Side-chain changes in an antibody Fv against a bacterial YCII-related domain-containing protein

The starting design was a 229-residue antibody Fv, modelled against a mostly helical patch on a bacterial YCII-related domain-containing protein.

Target: MSETGRTNIVVMWTVGPDEVAEGDRIFASHAEFMTGHPREGEEALLSYEISKGPELSDPVDPNSSPTGNTIFVLHEIYQGPAGVPEHWRLAIQDWVDLPAFMEWSKRNKVSTLHDGVVVQSLW

Starting design: VH: EVQLVQSGAEVKKPGSSVKVSCKASGYTFTSLAMHWVRQAPGQGLEWIGEIYIIAGEANYNQKFKDRATLTVDKSTSTAYMELSSLRSEDTAVYYCARLALDFRGEDKIDIWGQGTLVTVSS VL: DIQMTQSPSSVSASVGDRVTITCKASQGVKKYLAWYQQKPGKSPKLLIYAASKLASGVPSRFSDSGSGTDFTLTISSLQPEDFATYFCQQDYETPYTFGGGTKVEIK

Predicted complex (target, then binder):
Amino acid sequence: MSETGRTNIVVMWTVGPDEVAEGDRIFASHAEFMTGHPREGEEALLSYEISKGPELSDPVDPNSSPTGNTIFVLHEIYQGPAGVPEHWRLAIQDWVDLPAFMEWSKRNKVSTLHDGVVVQSLW
Amino acid sequence: EVQLVQSGAEVKKPGSSVKVSCKASGYTFTSLAMHWVRQAPGQGLEWIGEIYIIAGEANYNQKFKDRATLTVDKSTSTAYMELSSLRSEDTAVYYCARLALDFRGEDKIDIWGQGTLVTVSS
Amino acid sequence: DIQMTQSPSSVSASVGDRVTITCKASQGVKKYLAWYQQKPGKSPKLLIYAASKLASGVPSRFSDSGSGTDFTLTISSLQPEDFATYFCQQDYETPYTFGGGTKVEIK
Repeated sequence: MSETGRTNIVVMWTVGPDEVAEGDRIFASHAEFMTGHPREGEEALLSYEISKGPELSDPVDPNSSPTGNTIFVLHEIYQGPAGVPEHWRLAIQDWVDLPAFMEWSKRNKVSTLHDGVVVQSLW
Repeated sequence: EVQLVQSGAEVKKPGSSVKVSCKASGYTFTSLAMHWVRQAPGQGLEWIGEIYIIAGEANYNQKFKDRATLTVDKSTSTAYMELSSLRSEDTAVYYCARLALDFRGEDKIDIWGQGTLVTVSS
Repeated sequence: DIQMTQSPSSVSASVGDRVTITCKASQGVKKYLAWYQQKPGKSPKLLIYAASKLASGVPSRFSDSGSGTDFTLTISSLQPEDFATYFCQQDYETPYTFGGGTKVEIK
């Protein structure tokens, strides 16, 4: 399935040890909330993944020492850009952990690709 | 047209309470949160607290925590701020202000009520 | 609490002038910084949020620079309607706090 021309959201949180449990809770809650997102049409959510792993002291050396921080990565693919505002409209309406998510994000280092267009896709 | 319309000015005696209302008009009350901010005469702005609409959860400036109560009635699209044990120092214009998200999920306080003057005098 | 220090407290300027207003946070607020304009007898109006984004309908002569602790609001060419008091606000950590304000007087 080709994803070329679709909208890509990648968000990375880097969190200290005391923030990991809240991250786990938030993303479990977020995943459940996202089951309600449209799967067809202009706003459709086509792919949703959250992964977690240690931050490494040298990001290009997989054998480097862990820093003690944890990285969470959210990766979403939408049919097109209209999926992004629809996500936030639904979150305001239906996701009770949205305030906690926003505060947790503020407390942690966040890097993001918003509204990225998929420029290459295999299979 | 979207507006926040607040209740009228009030004159209160020290030790009493005031409850200011903030009604959203021209749309459903689906904003993320309502903030409350006050401005004493000739002074700057001071954040009182916020209430999240869906969860009903309020967060307060510690200065006001024991005296302020924020509530929301979703059926009437109205937020309320009650301040008890009033003192002359509480004389101020009280504003409600809506927290919304832009289309990329960035929060902003973009719509403010017209303000409610509360005067506390003996 | 994070203290927000604005300077100057007031400025007199002519139409067409460039006006700069600074806002310093007592600790880092990343880009969680907003600017408001308030005219006499009116409620505040959002100008800029997230330290860089113009609110809807705000002219491009308004801009922000900075991150962390030091922020600057710039009005690139002052207009008669820009007579007002300007406030910064951090929305990084509760209690959300405002700067003391800067009164811009058009001569």

All structures and binding changes here were computed, not observed in an experiment. Residues are numbered sequentially along each chain, not by an antibody scheme.

The heavy chain covered the hydrophobic part of the site. In CDR-H3, Leu101 lay against target Trp88, Ile92 and Met102, and Arg104 formed a salt bridge with target Asp115. CDR-H1 and CDR-H2 met the stretch from target Gln93 to Met102, while the light chain gathered around target Lys106. Each round started from the best design so far, called the template.

1. Heavy-chain Phe103→Ser gave predicted binding on par with the template's. This CDR-H3 position touched target Pro85 with either side chain, so the ring appeared dispensable. A few contacts shifted elsewhere, and the change was not kept.

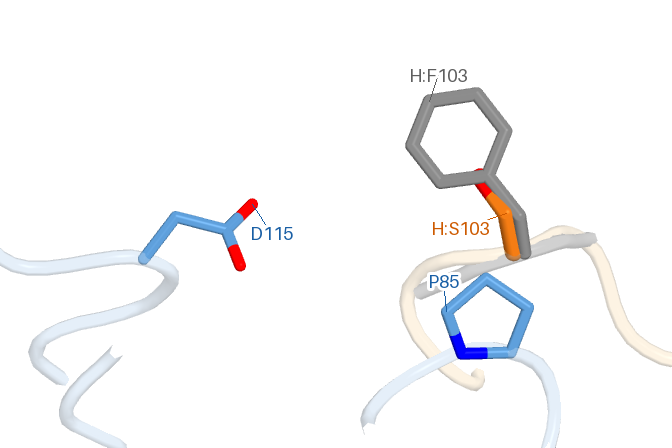
Heavy-chain Phe103→Ser near target Pro85 and Asp115, with the old side chain gray, the new one orange and target residues blue. Only one of the repeated predictions is pictured each time, with dashes for its possible hydrogen bonds; the discussion ignores those that don't recur across predictions.

2. The computed effect of heavy-chain Ile54→Val, judged against the template, was neutral. Valine, one carbon smaller, rested against target Gln93 from CDR-H2 just as isoleucine had. Isoleucine stayed.

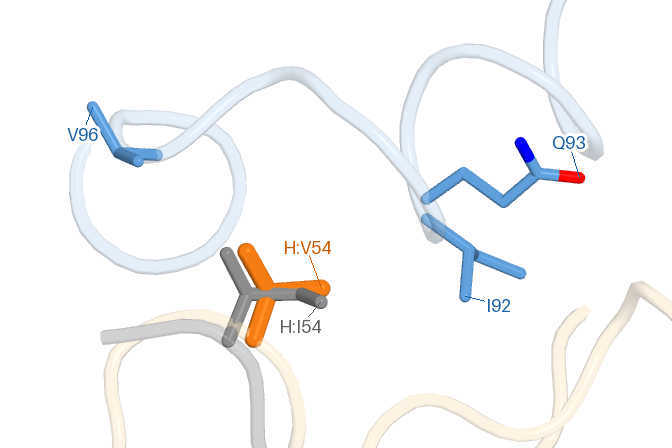
Heavy-chain Ile54→Val with target Ile92, Gln93 and Val96.

3. Heavy-chain Ala55→Asn versus the template: stronger predicted binding. Alanine had made no lasting contact from CDR-H2, whereas asparagine hydrogen-bonded to the backbone of target Val96. Next door, heavy-chain Ile54 gained packing against target Asp94, Val96 and Pro99, suggesting that the new bond helped seat the loop. This became the template.

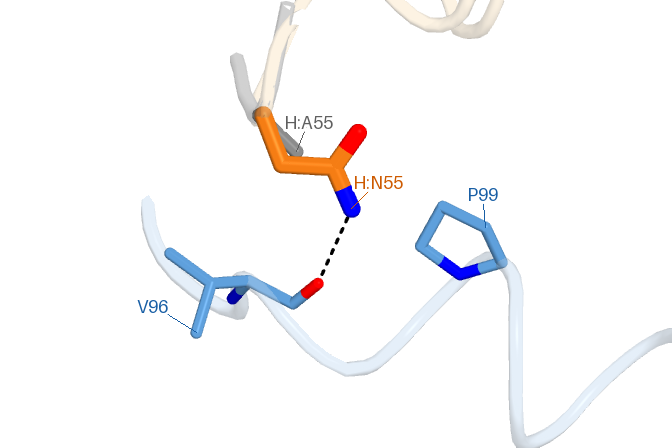
Heavy-chain Ala55→Asn with target Val96 and Pro99.

4. The heavy-chain Ile54→Leu variant looked, in the model, like neither a better nor a worse binder than the template. Leucine kept target Asp94 and Val96, let go of Pro99 and picked up Gln93 and Trp95. Moving the side chain's branch apparently just redistributed the packing, and the template stood.

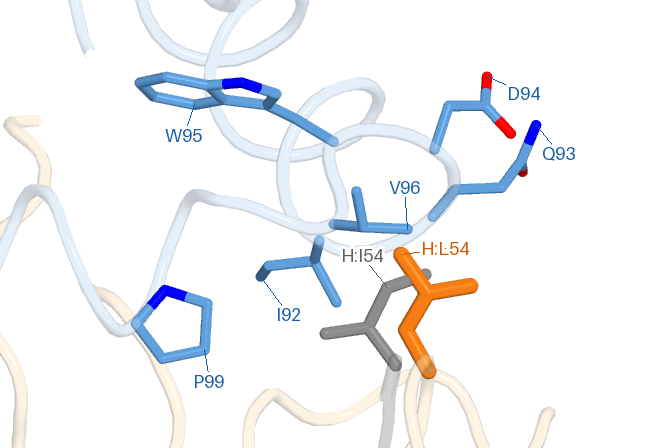
Heavy-chain Ile54→Leu with target Ile92 through Val96 and Pro99.

5. With heavy-chain Ile54→Val/light-chain Tyr32→Phe in place, the template was expected to be matched as a binder. Valine retained isoleucine's contacts and added target Trp95. In CDR-L1, phenylalanine lay against target Lys106 as tyrosine had, hinting that the hydroxyl mattered little. Neither change was kept.

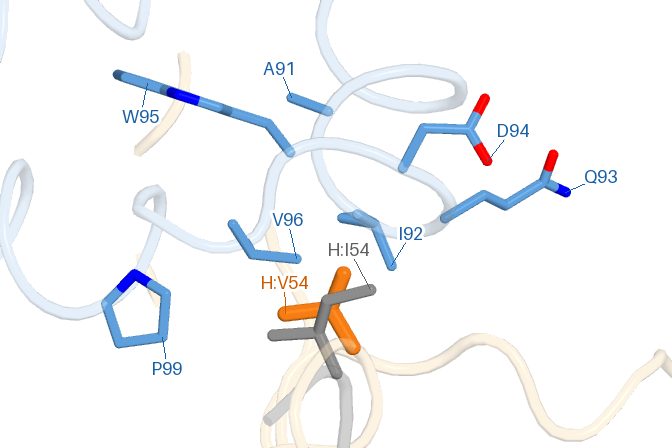
Heavy-chain Ile54→Val with target Ala91 through Val96 and Pro99.

6. Next came heavy-chain Arg104→Tyr, whose predicted binding was level with the template's. The salt bridge to target Asp115 gave way to packing against target His114. The ring's contact may have compensated for the lost charge pair. Arginine remained.

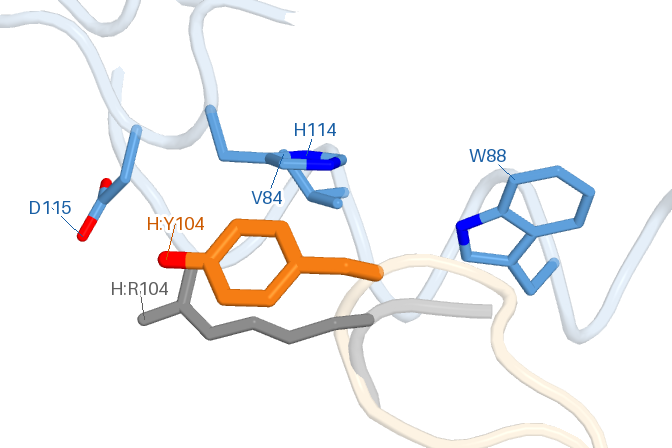
Heavy-chain Arg104→Tyr with target Val84, Trp88, His114 and Asp115.

7. Heavy-chain Tyr52→Phe had a neutral effect on modelled binding relative to the template. Both rings sat against target Pro99, a natural partner for an aromatic face, and the hydroxyl of this CDR-H2 tyrosine had no steady target partner to lose. Tyrosine stayed.

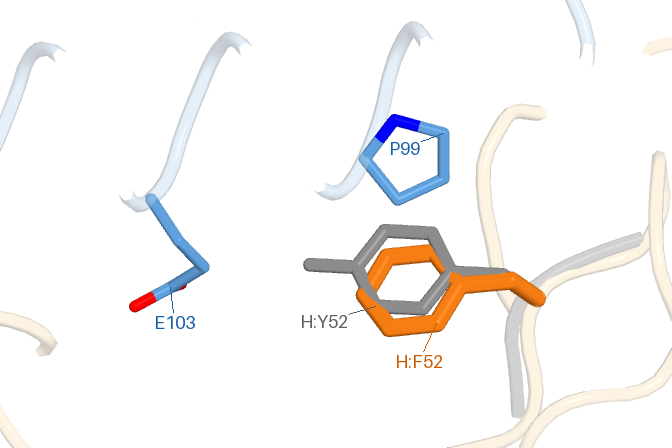
Heavy-chain Tyr52→Phe with target Pro99 and Glu103.

8. Heavy-chain Leu101→Arg against the template: far weaker predicted binding. Arginine still reached target Trp88 and Met102 but lost Ile92. Heavy-chain Asp107 also came off target Met102, and light-chain Lys30 lost its bond to the target Asn108 backbone. Forcing a charge into this hydrophobic patch was the likely cost, and the change was dropped.

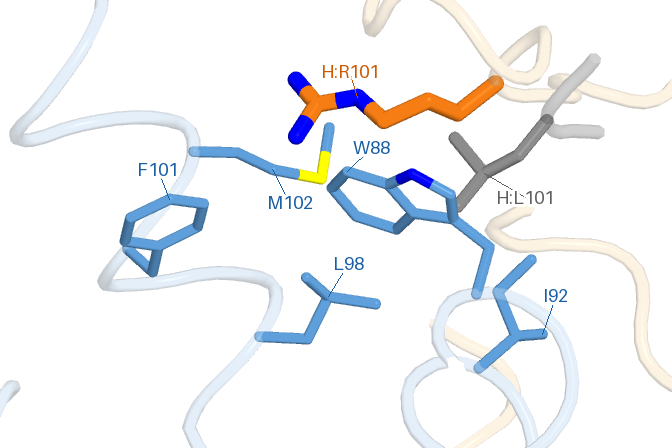
Heavy-chain Leu101→Arg with target Trp88, Ile92, Leu98, Phe101 and Met102.

9. The light-chain Lys30→Glu variant was modelled as a worse binder than the template. The CDR-L1 lysine had hydrogen-bonded to the backbone of target Lys106 and Asn108. Glutamate found no stable contact, and light-chain Tyr92 lost its packing against target Lys106. Backbone carbonyls need a donor, which glutamate cannot normally supply, and that probably explained the decline. Lysine was retained.

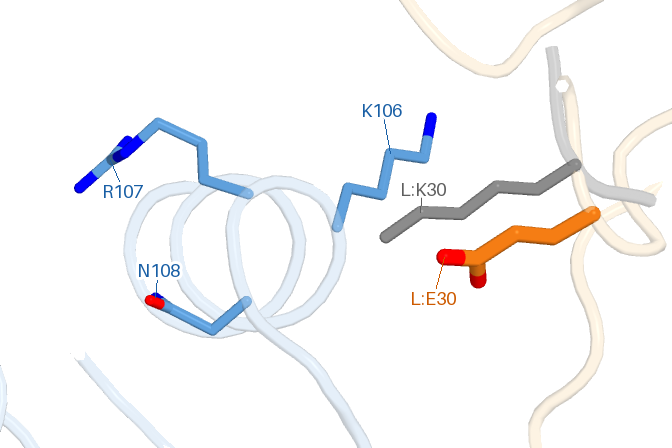
Light-chain Lys30→Glu with target Lys106, Arg107 and Asn108.

10. With heavy-chain Phe103→Ser/light-chain Tyr92→Leu, the template was predicted to be outperformed. Serine kept touching target Pro85, and the CDR-L3 leucine still lay against target Lys106, though hydrogen bonds to that lysine from the backbone of light-chain residue 92 and from light-chain Tyr96 disappeared. Heavy-chain Tyr52 and Asn59 gained hydrogen bonds to target Glu103, perhaps outweighing a new close approach of the like-charged heavy-chain Glu50. Serine alone had been neutral in round 1, but on an earlier template, so leucine could not be given sole credit. Both changes were carried forward.

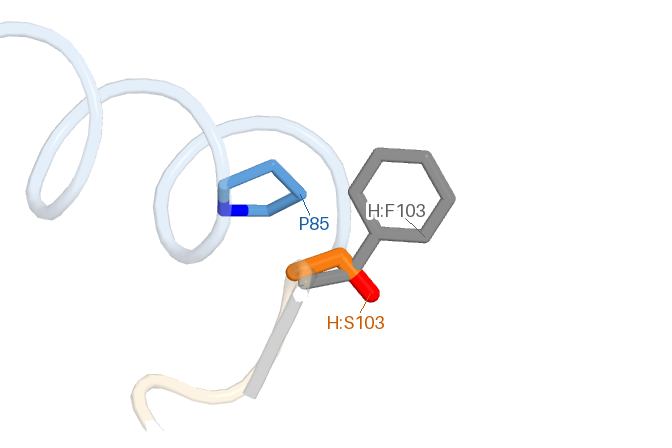
Heavy-chain Phe103→Ser with target Pro85.

11. For heavy-chain Tyr52→Gln/light-chain Leu92→Phe, computed binding was weaker than the template's. Glutamine stayed on target Pro99 and phenylalanine on target Lys106. However, heavy-chain positions 52 and 59 lost their hydrogen bonds to target Glu103, and heavy-chain Asn55 lost its bond to target Val96. A loosened CDR-H2 was a plausible cause, even with heavy-chain Glu50 no longer crowding target Glu103, but neither change was tested alone. Both were discarded.

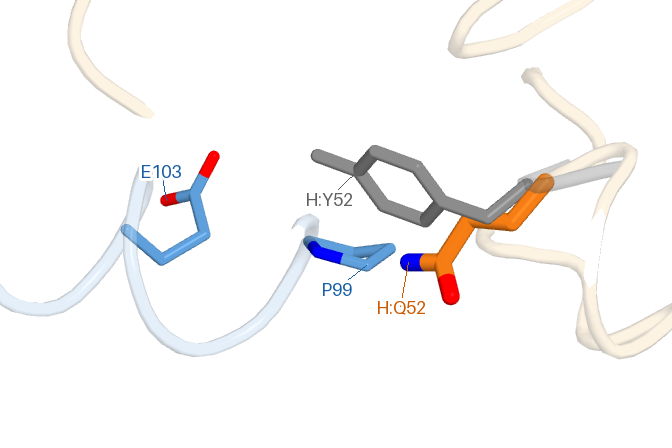
Heavy-chain Tyr52→Gln with target Pro99 and Glu103.

12. The predicted effect of heavy-chain Thr30→Asn, measured against the template in the model, was neutral. Either side chain only grazed target Ile92 from CDR-H1, presumably too far out to matter. The template was unchanged.

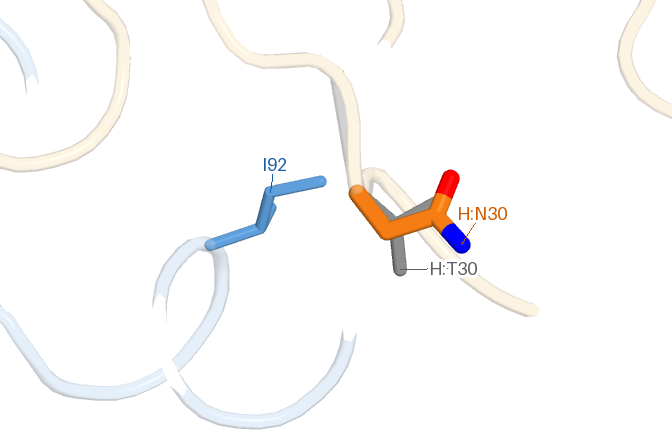
Heavy-chain Thr30→Asn with target Ile92.

13. Heavy-chain Leu32→Phe/light-chain Tyr96→Gly versus the template: equivalent predicted binding. In CDR-H1, phenylalanine added target Pro99 to the existing contacts with Leu98 and Met102. In CDR-L3, glycine gave up a glancing contact with target Lys106, which gained a salt bridge to light-chain Asp91. Heavy-chain Tyr52 and Asn59 lost their hydrogen bonds to target Glu103, so gains and losses may have cancelled. Neither change was adopted.

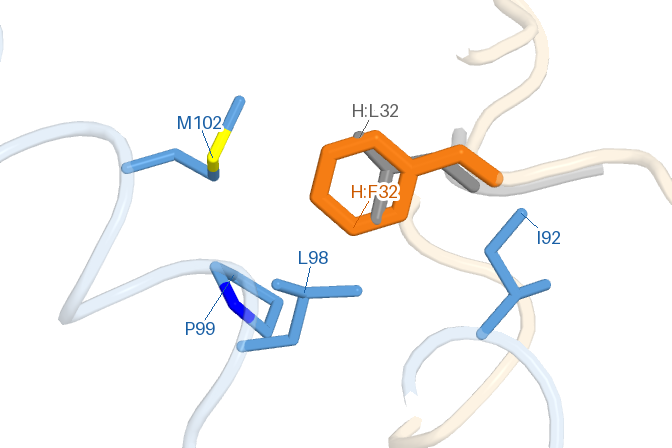
Heavy-chain Leu32→Phe with target Ile92, Leu98, Pro99 and Met102.

14. The heavy-chain Asp107→Glu variant looked like a better binder than the template in the prediction. Both acids lay against target Met102 from CDR-H3 and formed a salt bridge with target Lys106, so the contacts did not explain the gain. The extra methylene may have allowed a more relaxed geometry. This became the template.

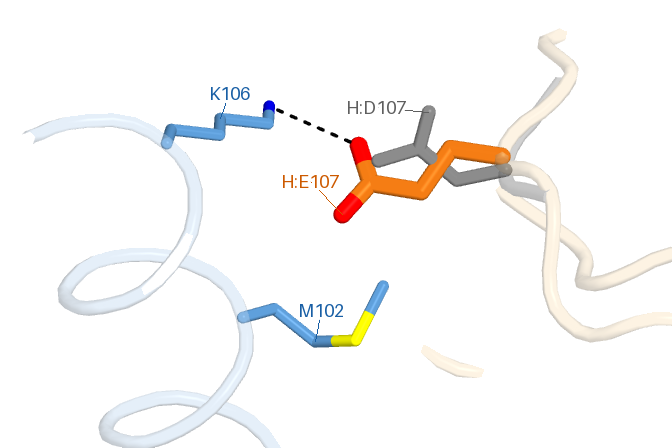
Heavy-chain Asp107→Glu with target Met102 and Lys106.

15. With heavy-chain Gly105→Tyr introduced, the template was expected to remain the better binder. Glycine had only brushed target Trp88 and Met102, while tyrosine packed against Val84 and Trp88. Heavy-chain Leu32 gained target Met102, and light-chain Tyr96 bonded to target Glu103. But heavy-chain Ser103 left target Pro85, and target Glu103 lost its packing with heavy-chain Tyr52 and its bond to heavy-chain Asn59. The added bulk in CDR-H3 seemed to displace existing contacts, and glycine stayed.

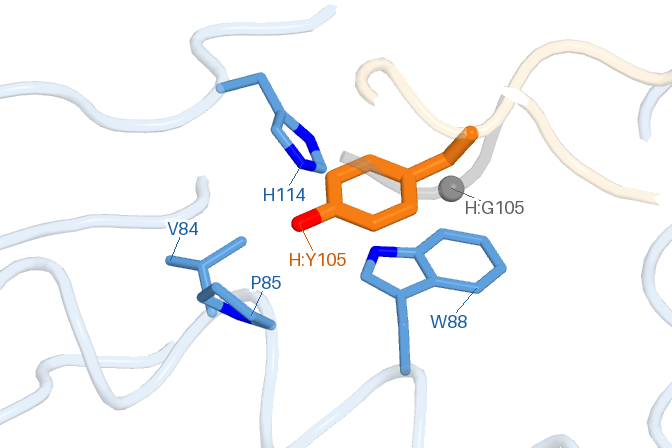
Heavy-chain Gly105→Tyr with target Val84, Pro85, Trp88 and His114.

16. Heavy-chain Tyr52→Met/Gly105→Phe gave predicted binding far weaker than the template's. Methionine kept target Pro99 but lost both packing and hydrogen bonding with target Glu103, which also exchanged its bond to heavy-chain Asn59 for one to light-chain Tyr96. Phenylalanine spread over target Val84, Pro85, Trp88 and His114, and heavy-chain Ser103 again lost Pro85. The ring probably intruded as in round 15, though each change's share was unresolved. Neither was kept.

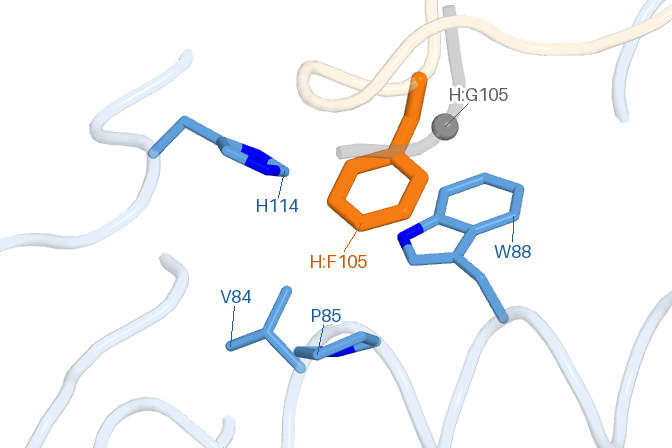
Heavy-chain Gly105→Phe with target Val84, Pro85, Trp88 and His114.

17. The effect of heavy-chain Tyr52→Asn/light-chain Tyr96→Phe was a reduction in computed binding relative to the template. Asparagine touched target Pro99 but not Glu103, and phenylalanine lost the faint contact with target Lys106. Heavy-chain Ile54, Asn55 and Asn59 lost contacts with target Asp94, Val96 and Glu103, respectively, while heavy-chain Glu107 came near the like-charged target Glu103. As in round 11, CDR-H2 appeared unsettled, but neither change could be singled out. The template stood.

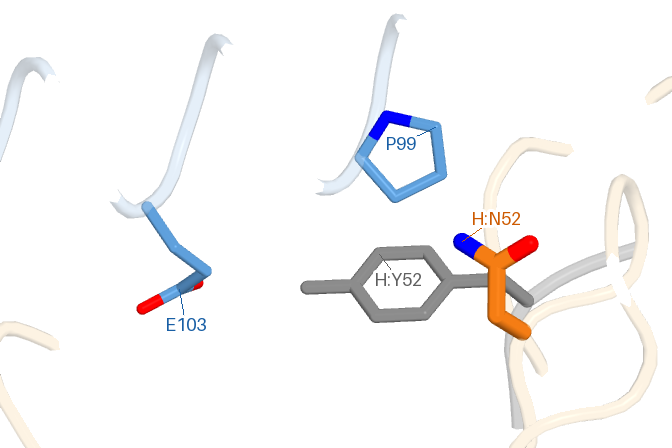
Heavy-chain Tyr52→Asn with target Pro99 and Glu103.

The best design came from round 14 and carried heavy-chain Ala55→Asn/Phe103→Ser/Asp107→Glu with light-chain Tyr92→Leu. It was predicted to bind far better than the starting design, with a confidently modelled interface.

Final design: VH: EVQLVQSGAEVKKPGSSVKVSCKASGYTFTSLAMHWVRQAPGQGLEWIGEIYIINGEANYNQKFKDRATLTVDKSTSTAYMELSSLRSEDTAVYYCARLALDSRGEEKIDIWGQGTLVTVSS VL: DIQMTQSPSSVSASVGDRVTITCKASQGVKKYLAWYQQKPGKSPKLLIYAASKLASGVPSRFSDSGSGTDFTLTISSLQPEDFATYFCQQDLETPYTFGGGTKVEIK

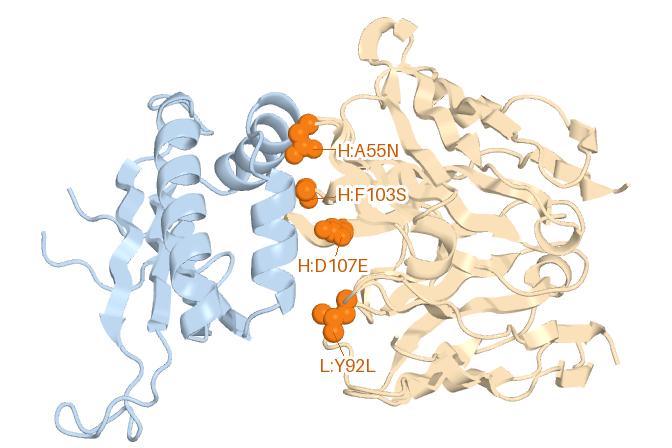
The whole final complex, with the target pale blue, the binder pale orange and side chains that differ from the start as orange spheres.

Overall, the predictions favored a hydrophobic center ringed by polar contacts. Heavy-chain position 101 suited a nonpolar side chain such as leucine against target Trp88 and Ile92. In heavy-chain CDR-H2, they favored asparagine at 55 for the target Val96 backbone, a branched aliphatic residue at 54, and an aromatic ring at 52 over target Pro99. Heavy-chain Tyr52 and Asn59 also bonded to target Glu103, although round 13 suggested those bonds could be traded.

Target Lys106 was best served by glutamate at heavy-chain 107, with light-chain Tyr32, Asp91 and Leu92 around it and a donor such as lysine at light-chain 30 for the nearby backbone. Heavy-chain positions 30, 103 and 104 tolerated the replacements tried. The predictions argued against arginine at heavy-chain 101, an acid at light-chain 30 and a bulky ring in place of heavy-chain Gly105. They also leaned against removing the ring at heavy-chain 52, though that was only tried alongside other changes.